# Fitting a nanobody to an ant odorant-binding protein

How do you grip a surface that is mostly oily, partly helix and partly loop, with only scattered charges to steer by? That was the problem posed by our target, general odorant-binding protein 57c-like from Myrmicinae ants. Every structure and binding effect here was computed, not measured.

The target sequence: MKLKCYLKCFMVKSGIINENSNLDVEKVLRYLPYSIQESSRKILHQCKSIQSENTCDKAFQIAICYFKEQPDVCIIM

The starting nanobody: QVQLQESGGGLVQAGGSLRLSCAASRSVSGVFLVNWYRQPPGMQRELVATIFMGGLTMYADSVKGRFTISRDRARNTVYLQMNSLKPEDTGVYYCNALGFRRDSDDEFSYWGQGTQVTVSS

Folding the sequences together gives this model.
């Protein structure tokens, strides 16, 4: 939960979600490489419909949903 | 098991620069965030900088304009470039990778052991 809330806080401060963890798809796309924007638009519209009683978990579940469909966006270490 | 390792710390005079590196002992995918934290002497660990999947970055107010977090995709390494260092930047710097295993519901959080940064006046 603490880590999920860190993720939410970061996403809110960057403007890609609001305090209720509602996703701004077009803002997210601005941060992505052009080559994956169209595929990501479809995925993000699917992922933004996720519901959760906890806004930190909602932010996390949206991120997980997107990662599972577009793994190239994640950091590889 | 995966281990993160920080390097690049040391002793530097105020106004100097250091670049910290964070690498994993074996390849890790599914990372959402890489954080740099620092622990000043006698104080609690504090967040310094974050790089988010997709390349977004965020900084503590105390380091904005002086520190830059970045990644080297070819070497799978995350860096913290620290310029214009101040004595207040002294502390042990830790990297932390937060992510999710694609094939399970398990989140992960890996930490390094830390690297000492000492800034003398």
């Amino acid at each position: 939960m603490k880590l999920k809330c860190y993720l939410k806080c970061f996403m809110v401060k960057s403007g890609i979600i609001n305090e209720n963890s509602n996703l701004d798809v077009e803002k997210v796309l601005r941060y992505l490489p052009y080559s994956i924007q169209e595929s990501s638009r479809k995925i993000l519209h699917q992922c933004k419909s996720i519901q959760s009683e906890n806004t930190c978990d909602k932010a996390f579940q949206i991120a997980i949903c997107y990662f599972k469909e577009q793994p190239d966006v994640c950091i590889i270490m | 098991q995966v281990q993160l390792q920080e390097s690049g710390g040391g002793l530097v005079q105020a106004g100097g620069s250091l670049r910290l590196s964070c690498a994993a002992s074996r390849s890790v995918s599914g990372v959402f965030l890489v954080n740099w934290y620092r622990q000043p002497p006698g104080m609690q660990r504090e967040l310094v900088a974050t790089i988010f999947m997709g390349g977004l970055t965020m900084y503590a107010d105390s380091v904005k304009g002086r520190f830059t977090i970045s990644r080297d995709r070819a070497r799978n390494t995350v860096y913290l470039q620290m310029n214009s260092l101040k004595p207040e930047d002294t502390g042990v710097y830790y990297c932390n990778a937060l992510g999710f295993r694609r094939d399970s519901d398990d989140e992960f959080s890996y930490w390094g052991q830390g690297t000492q940064v000492t800034v003398s006046s």

Numbering is sequential along each chain, with no antibody scheme. At the start, the binder's first recognition loop, CDR1, touched both the target's helices and its C-terminal tail. CDR2 covered target Phe10 and its neighbours, and CDR3 reached target Leu3, Phe60 and Lys68. A script chose the mutations, making each mutant from the running best.

## CDR1 and its surroundings

With Phe32→Ile engineered into the binder, the target was predicted to find it an essentially unchanged partner. The CDR1 phenylalanine had lain against target Leu7, Phe60, Ala63, Ile64 and Phe67, whereas isoleucine only grazed target Ile75. The contacts did not explain why that loss cost so little. The starting design stayed.

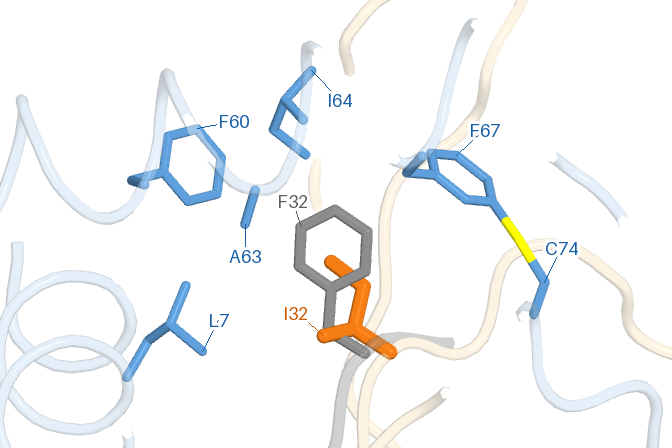
Phe32→Ile near target Leu7, Phe60 and Phe67, with the old side chain gray, the new one orange and target residues blue. Each close-up shows one of several predicted models, with close polar atoms joined by dashes; the text follows the consensus of the predictions, so the two can differ.

When the binder underwent Gly30→Leu, its complex was predicted to form less readily. This CDR1 glycine had brushed target Phe67, Cys74 and Ile75. Perhaps leucine lacked room, but the mutant could not be placed reliably, and it was dropped.

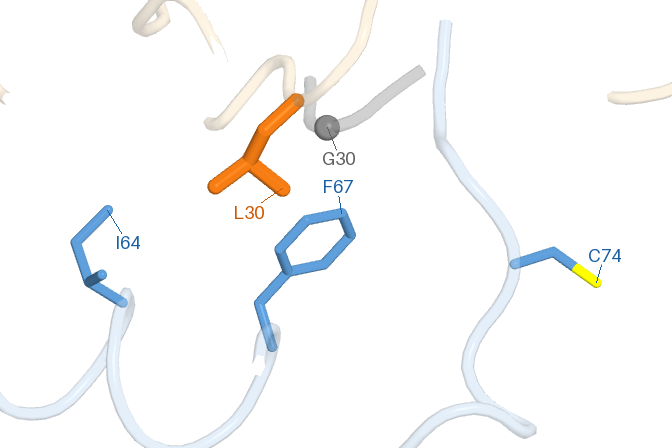
Gly30→Leu with target Ile64, Phe67 and Cys74.

Thr57→Ile, over in CDR2, left the binder about as potent as the running best in predicted binding. Neither side chain kept a steady hold on the target, so the added hydrocarbon probably had nothing to cover. It was not kept.

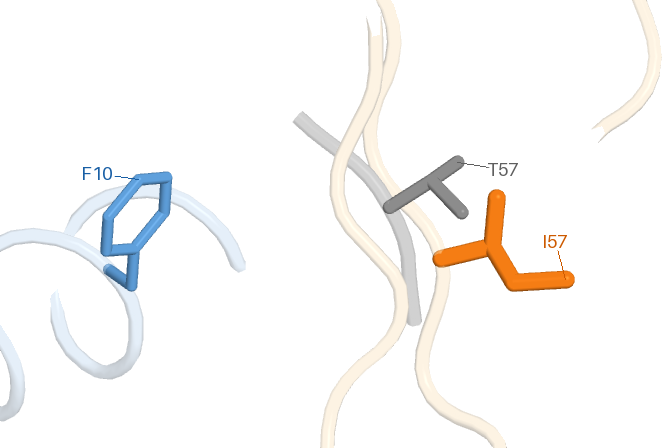
Thr57→Ile with target Phe10.

With Ser27→Tyr in CDR1, the target was expected to find the binder much the same partner. Serine had skimmed target Ile76 and Met77, and tyrosine settled against Ile76. That extra packing brought no evident benefit, so serine stayed.

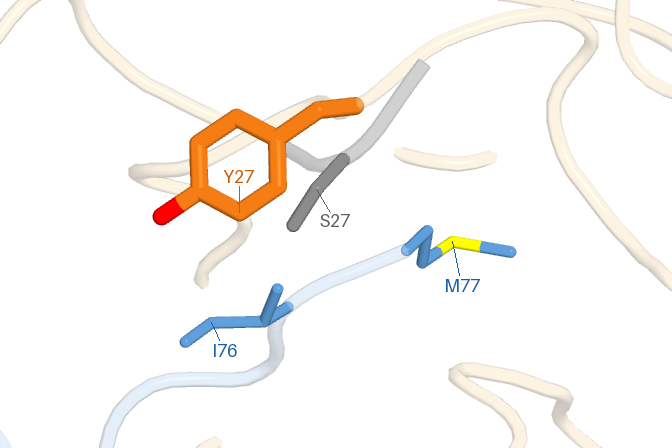
Ser27→Tyr with target Ile76 and Met77.

## CDR2 and the other recognition loops

When the binder underwent Phe32→Ile and Gly55→Arg together, its complex was predicted to form more readily. Position 32 again gave up its broad packing. In CDR2, where glycine had made no lasting contact, arginine lay against target Leu32 and Pro33. Since Phe32→Ile alone had been neutral, the gain probably depended on arginine, whose hydrocarbon stem can cover nonpolar groups. This double mutant became the running best.

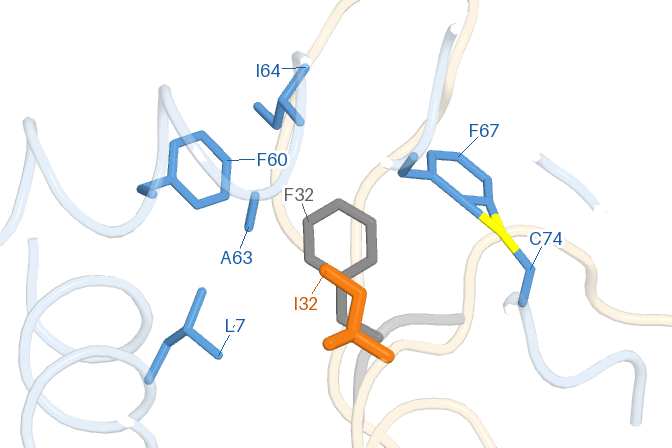
Phe32→Ile in the double mutant, with target Leu7, Phe60 and Phe67.

Asp105→Tyr, in CDR3, rendered the binder about equally potent in modelled binding. Aspartate had touched target Ile64 and formed a salt bridge with target Lys68. Tyrosine leaned on both and hydrogen-bonded to the lysine, apparently an even trade, and was not carried forward.

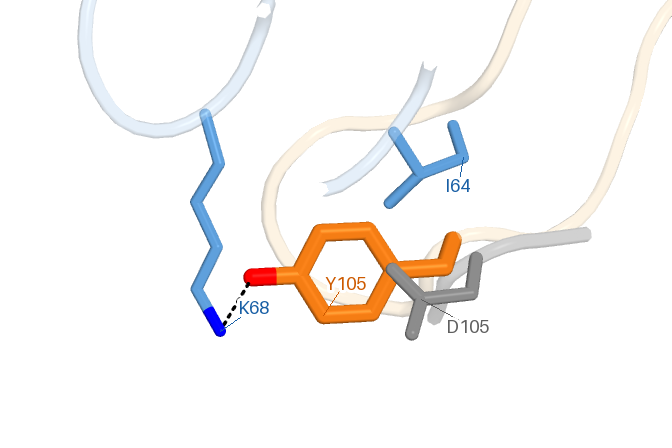
Asp105→Tyr with target Ile64 and Lys68.

With Ser29→Thr in CDR1 and Phe52→Ile in CDR2, the target was predicted to find the binder a far looser partner. Serine had scarcely reached target Ile75, while phenylalanine had rested on target Phe10 and Ile16. Losing ring-to-ring packing was a plausible cause, but the mutant had no dependable pose and neither mutation was tried alone. Both were discarded.

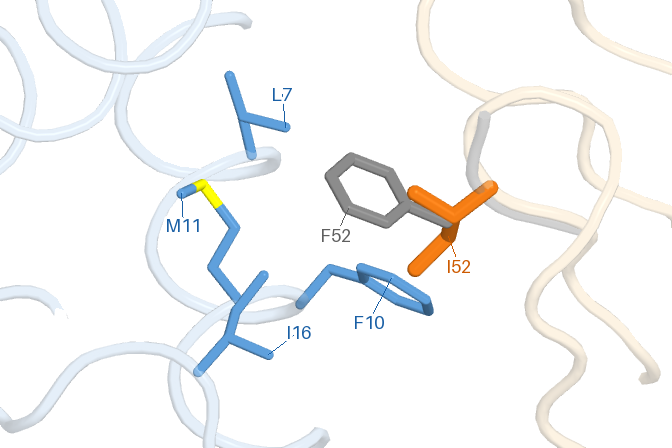
Phe52→Ile, laid onto the earlier design's pose, with target Leu7, Phe10, Met11 and Ile16.

After Arg55→Phe, the complex was expected to form more readily. The ring kept arginine's contacts with target Leu32 and Pro33 and added Val73, suggesting that this oily patch preferred an uncharged aromatic group. Meanwhile, binder framework Arg71 hydrogen-bonded to the backbone of target Asp72, and binder Arg73 formed a salt bridge with its side chain. This became the running best.

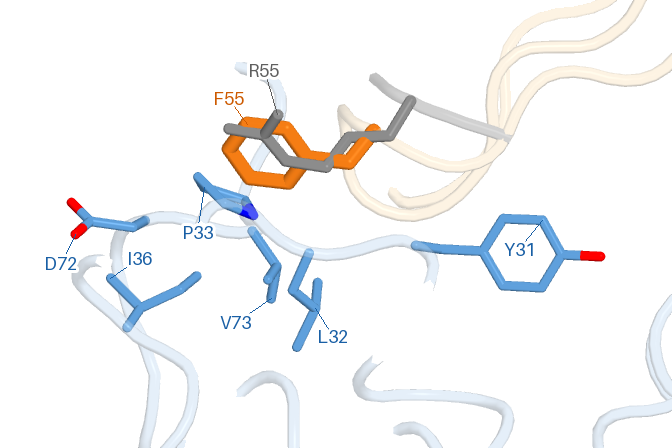
Arg55→Phe with target Leu32, Pro33, Asp72 and Val73.

Gly54→Leu with Phe55→Val made the binder far less potent in predicted binding. Leucine pressed on target Val73, which glycine had only brushed, while valine met target Tyr31 in place of Leu32, Pro33 and Val73. Binder Leu56 and Met58 also lost target Ser14. Either mutation could have unsettled CDR2, and neither was kept.

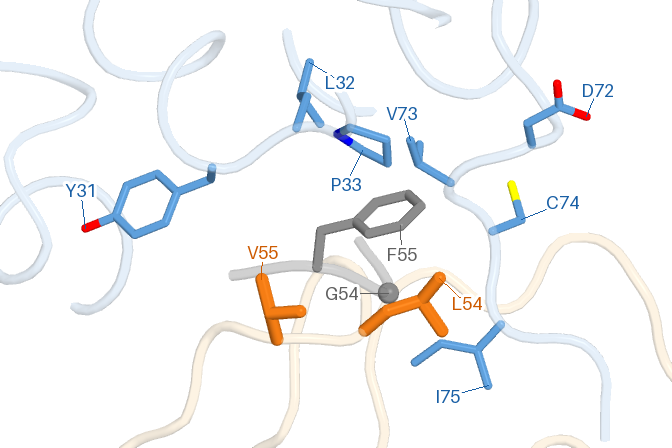
Gly54→Leu and Phe55→Val with target Tyr31, Leu32, Pro33 and Val73.

## The target's C-terminal tail

With Val31→Gly engineered into CDR1, the target was predicted to find the binder a much looser partner. Valine had covered target Ile75 and Met77 and shared a backbone hydrogen bond with Ile75. Glycine bonded to the backbone of target Cys74 instead, but had no side chain to offer the oily tail, which probably explained the loss. The mutant was dropped.

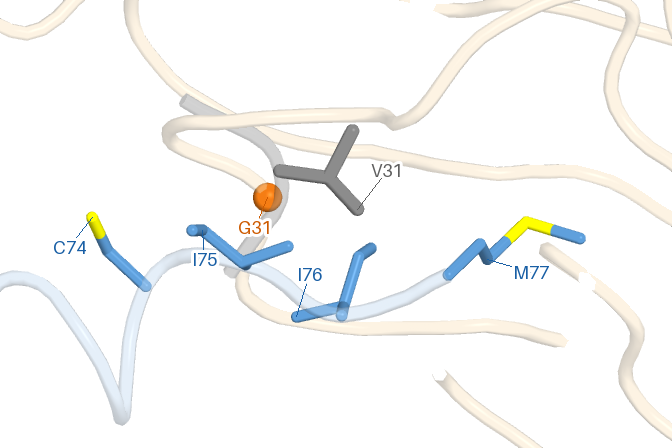
Val31→Gly with target Cys74, Ile75, Ile76 and Met77.

When the binder underwent Val31→Ile, its complex was predicted to form far more readily. Isoleucine gave up target Ile75, backbone bond included, and nestled against Ile76 and Met77. Binder Val34 also switched to target Ile76, while binder Leu4 met target Met77 and binder Ser27 hydrogen-bonded to its backbone. One extra carbon seemed to have reseated the tail more snugly. This became the running best.

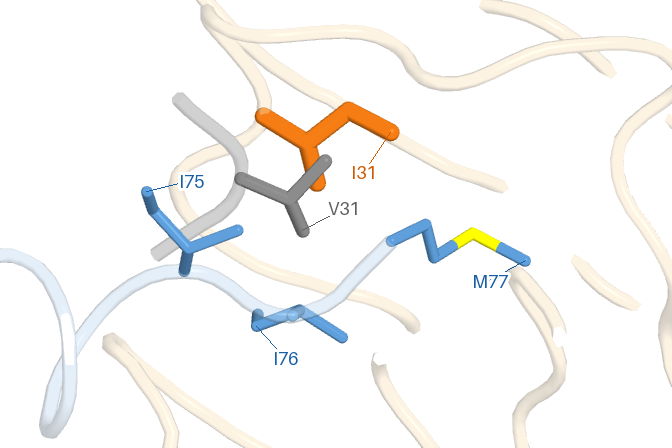
Val31→Ile with target Ile75, Ile76 and Met77.

## CDR2 and CDR3 along the helices

Met53→Gln, in CDR2, rendered the binder far less potent in computed binding. Methionine had reached target Ala63, Tyr66, Phe67 and Cys74, and glutamine retained only Phe67. The two side chains are similar in length, so the polar amide was probably a poor match for this nonpolar hollow. Methionine stayed.

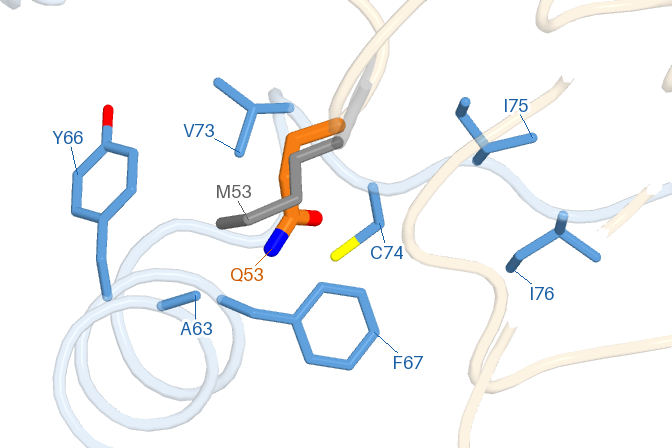
Met53→Gln with target Ala63, Tyr66, Phe67 and Cys74.

With Gly54→Leu alone, the target was expected to find the binder a far looser partner. Glycine's backbone had hydrogen-bonded to that of target Cys74. Leucine lost the bond and merely skirted target Asp72 through Ile75 as the binder moved. Such a close approach of backbones probably left little room for bulk, and glycine was retained.

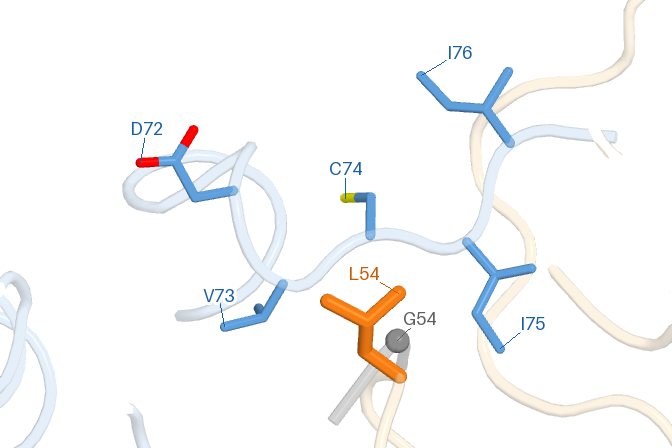
Gly54→Leu with target Asp72, Val73, Cys74 and Ile75.

After Phe55→Arg, the complex was predicted to form much less readily. By now the ring sat among target Val28, Tyr31, Leu32, Tyr66 and Val73. In an altered pose, arginine touched target Pro33 and hydrogen-bonded to the backbone of target Tyr31. So arginine apparently offered more than glycine here, but could not replace a ring in a hydrophobic cluster. Phenylalanine stayed.

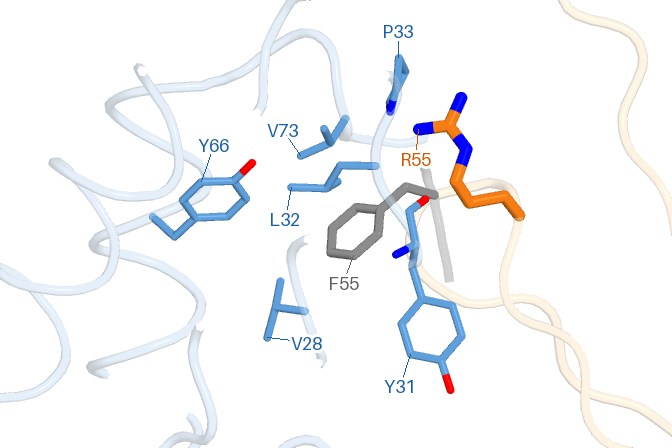
Phe55→Arg with target Val28, Tyr31, Leu32, Pro33, Tyr66 and Val73.

Met53→Val left the binder far less potent than the running best in modelled binding. Like glutamine, valine kept only target Phe67 from methionine's contacts, and here the binder changed position. Being nonpolar was evidently not enough, and the hollow seemed to need reach as well. This mutant was set aside.

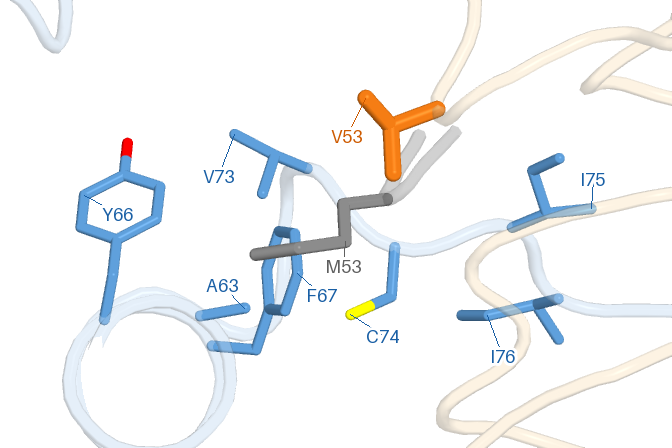
Met53→Val with target Ala63, Tyr66, Phe67 and Cys74.

With Glu107→Tyr in CDR3, the target was predicted to find the binder a much looser partner. Glutamate had lain against target Leu3 and hydrogen-bonded to its backbone. Tyrosine bonded to the backbone of target Met1 and touched Leu3, Lys4 and Phe60, but the pose moved and binder Ile31 lost target Ile76. The local gain may have cost the fit at the tail. Glutamate stayed.

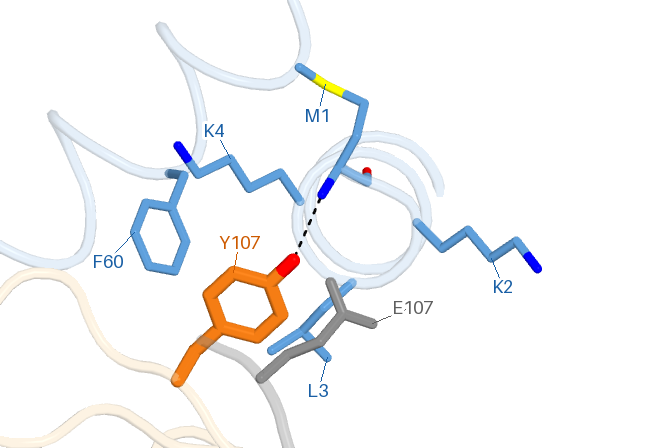
Glu107→Tyr with target Met1, Leu3, Lys4 and Phe60.

When the binder underwent Phe52→His and Gly54→Leu, its complex was expected to form far less readily. Histidine kept target Phe10 but exchanged Met11 for Leu7, and leucine traded the backbone bond to target Cys74 for contact with Tyr66 and Val73. Gly54→Leu had been very costly alone, so histidine's share remained unclear. Neither was kept.

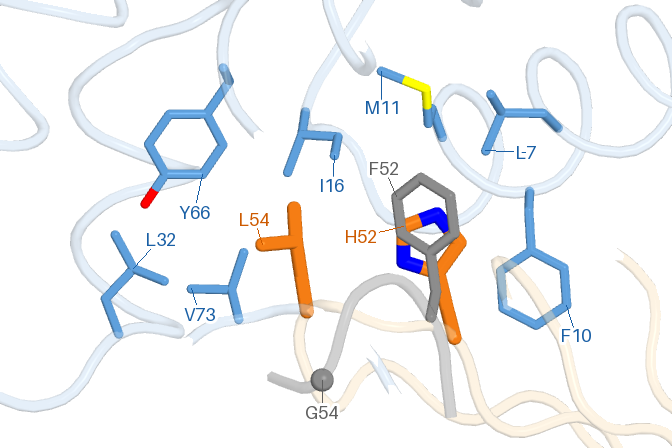
Phe52→His and Gly54→Leu with target Leu7, Phe10, Met11, Tyr66 and Val73.

## The whole interface

The best design overall carried Val31→Ile, Phe32→Ile and Gly55→Phe. It was predicted to be a far better partner than the starting nanobody, with a confidently modelled interface.

Its sequence: QVQLQESGGGLVQAGGSLRLSCAASRSVSGIILVNWYRQPPGMQRELVATIFMGFLTMYADSVKGRFTISRDRARNTVYLQMNSLKPEDTGVYYCNALGFRRDSDDEFSYWGQGTQVTVSS

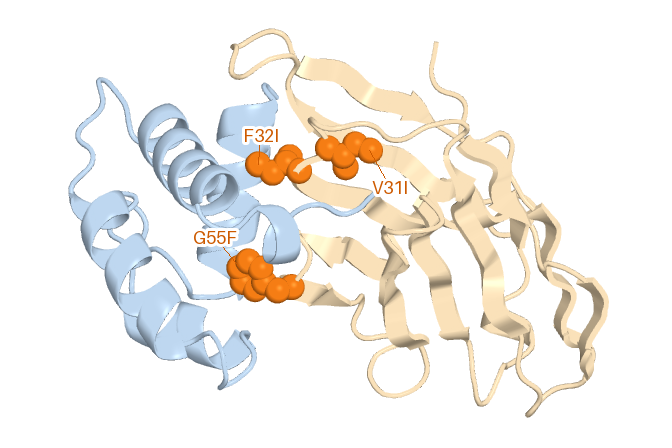
The final complex, with the target pale blue, the binder pale orange and side chains that differ from the start as orange spheres.

So what did this target want? The predictions favored nonpolar side chains of particular shapes. Binder position 31 did best with isoleucine against target Ile76 and Met77. Position 53 needed methionine's long, flexible reach toward target Ala63, Tyr66 and Cys74, and position 55 preferred an aromatic ring beside target Leu32 and Val73. Between them, binder Gly54 let the backbones meet. Binder Phe52 on target Phe10 also looked worth keeping, though it was never changed alone, while the ring at binder position 32 was dispensable.

Polar contacts completed the model, with binder Arg73, Asp103 and Asp105 pairing with target Asp72, Lys68 and Lys4, respectively, and binder Glu107 holding the backbone of target Leu3.

In the binder, the predictions argued against bulk at Gly30 or Gly54, removing the side chain at 31, a polar or short residue at 53, and trading the ring at 55 for a charge. Nor did they reward tyrosine at 27, 105 or 107, where extra local packing failed to improve the fit of the whole interface.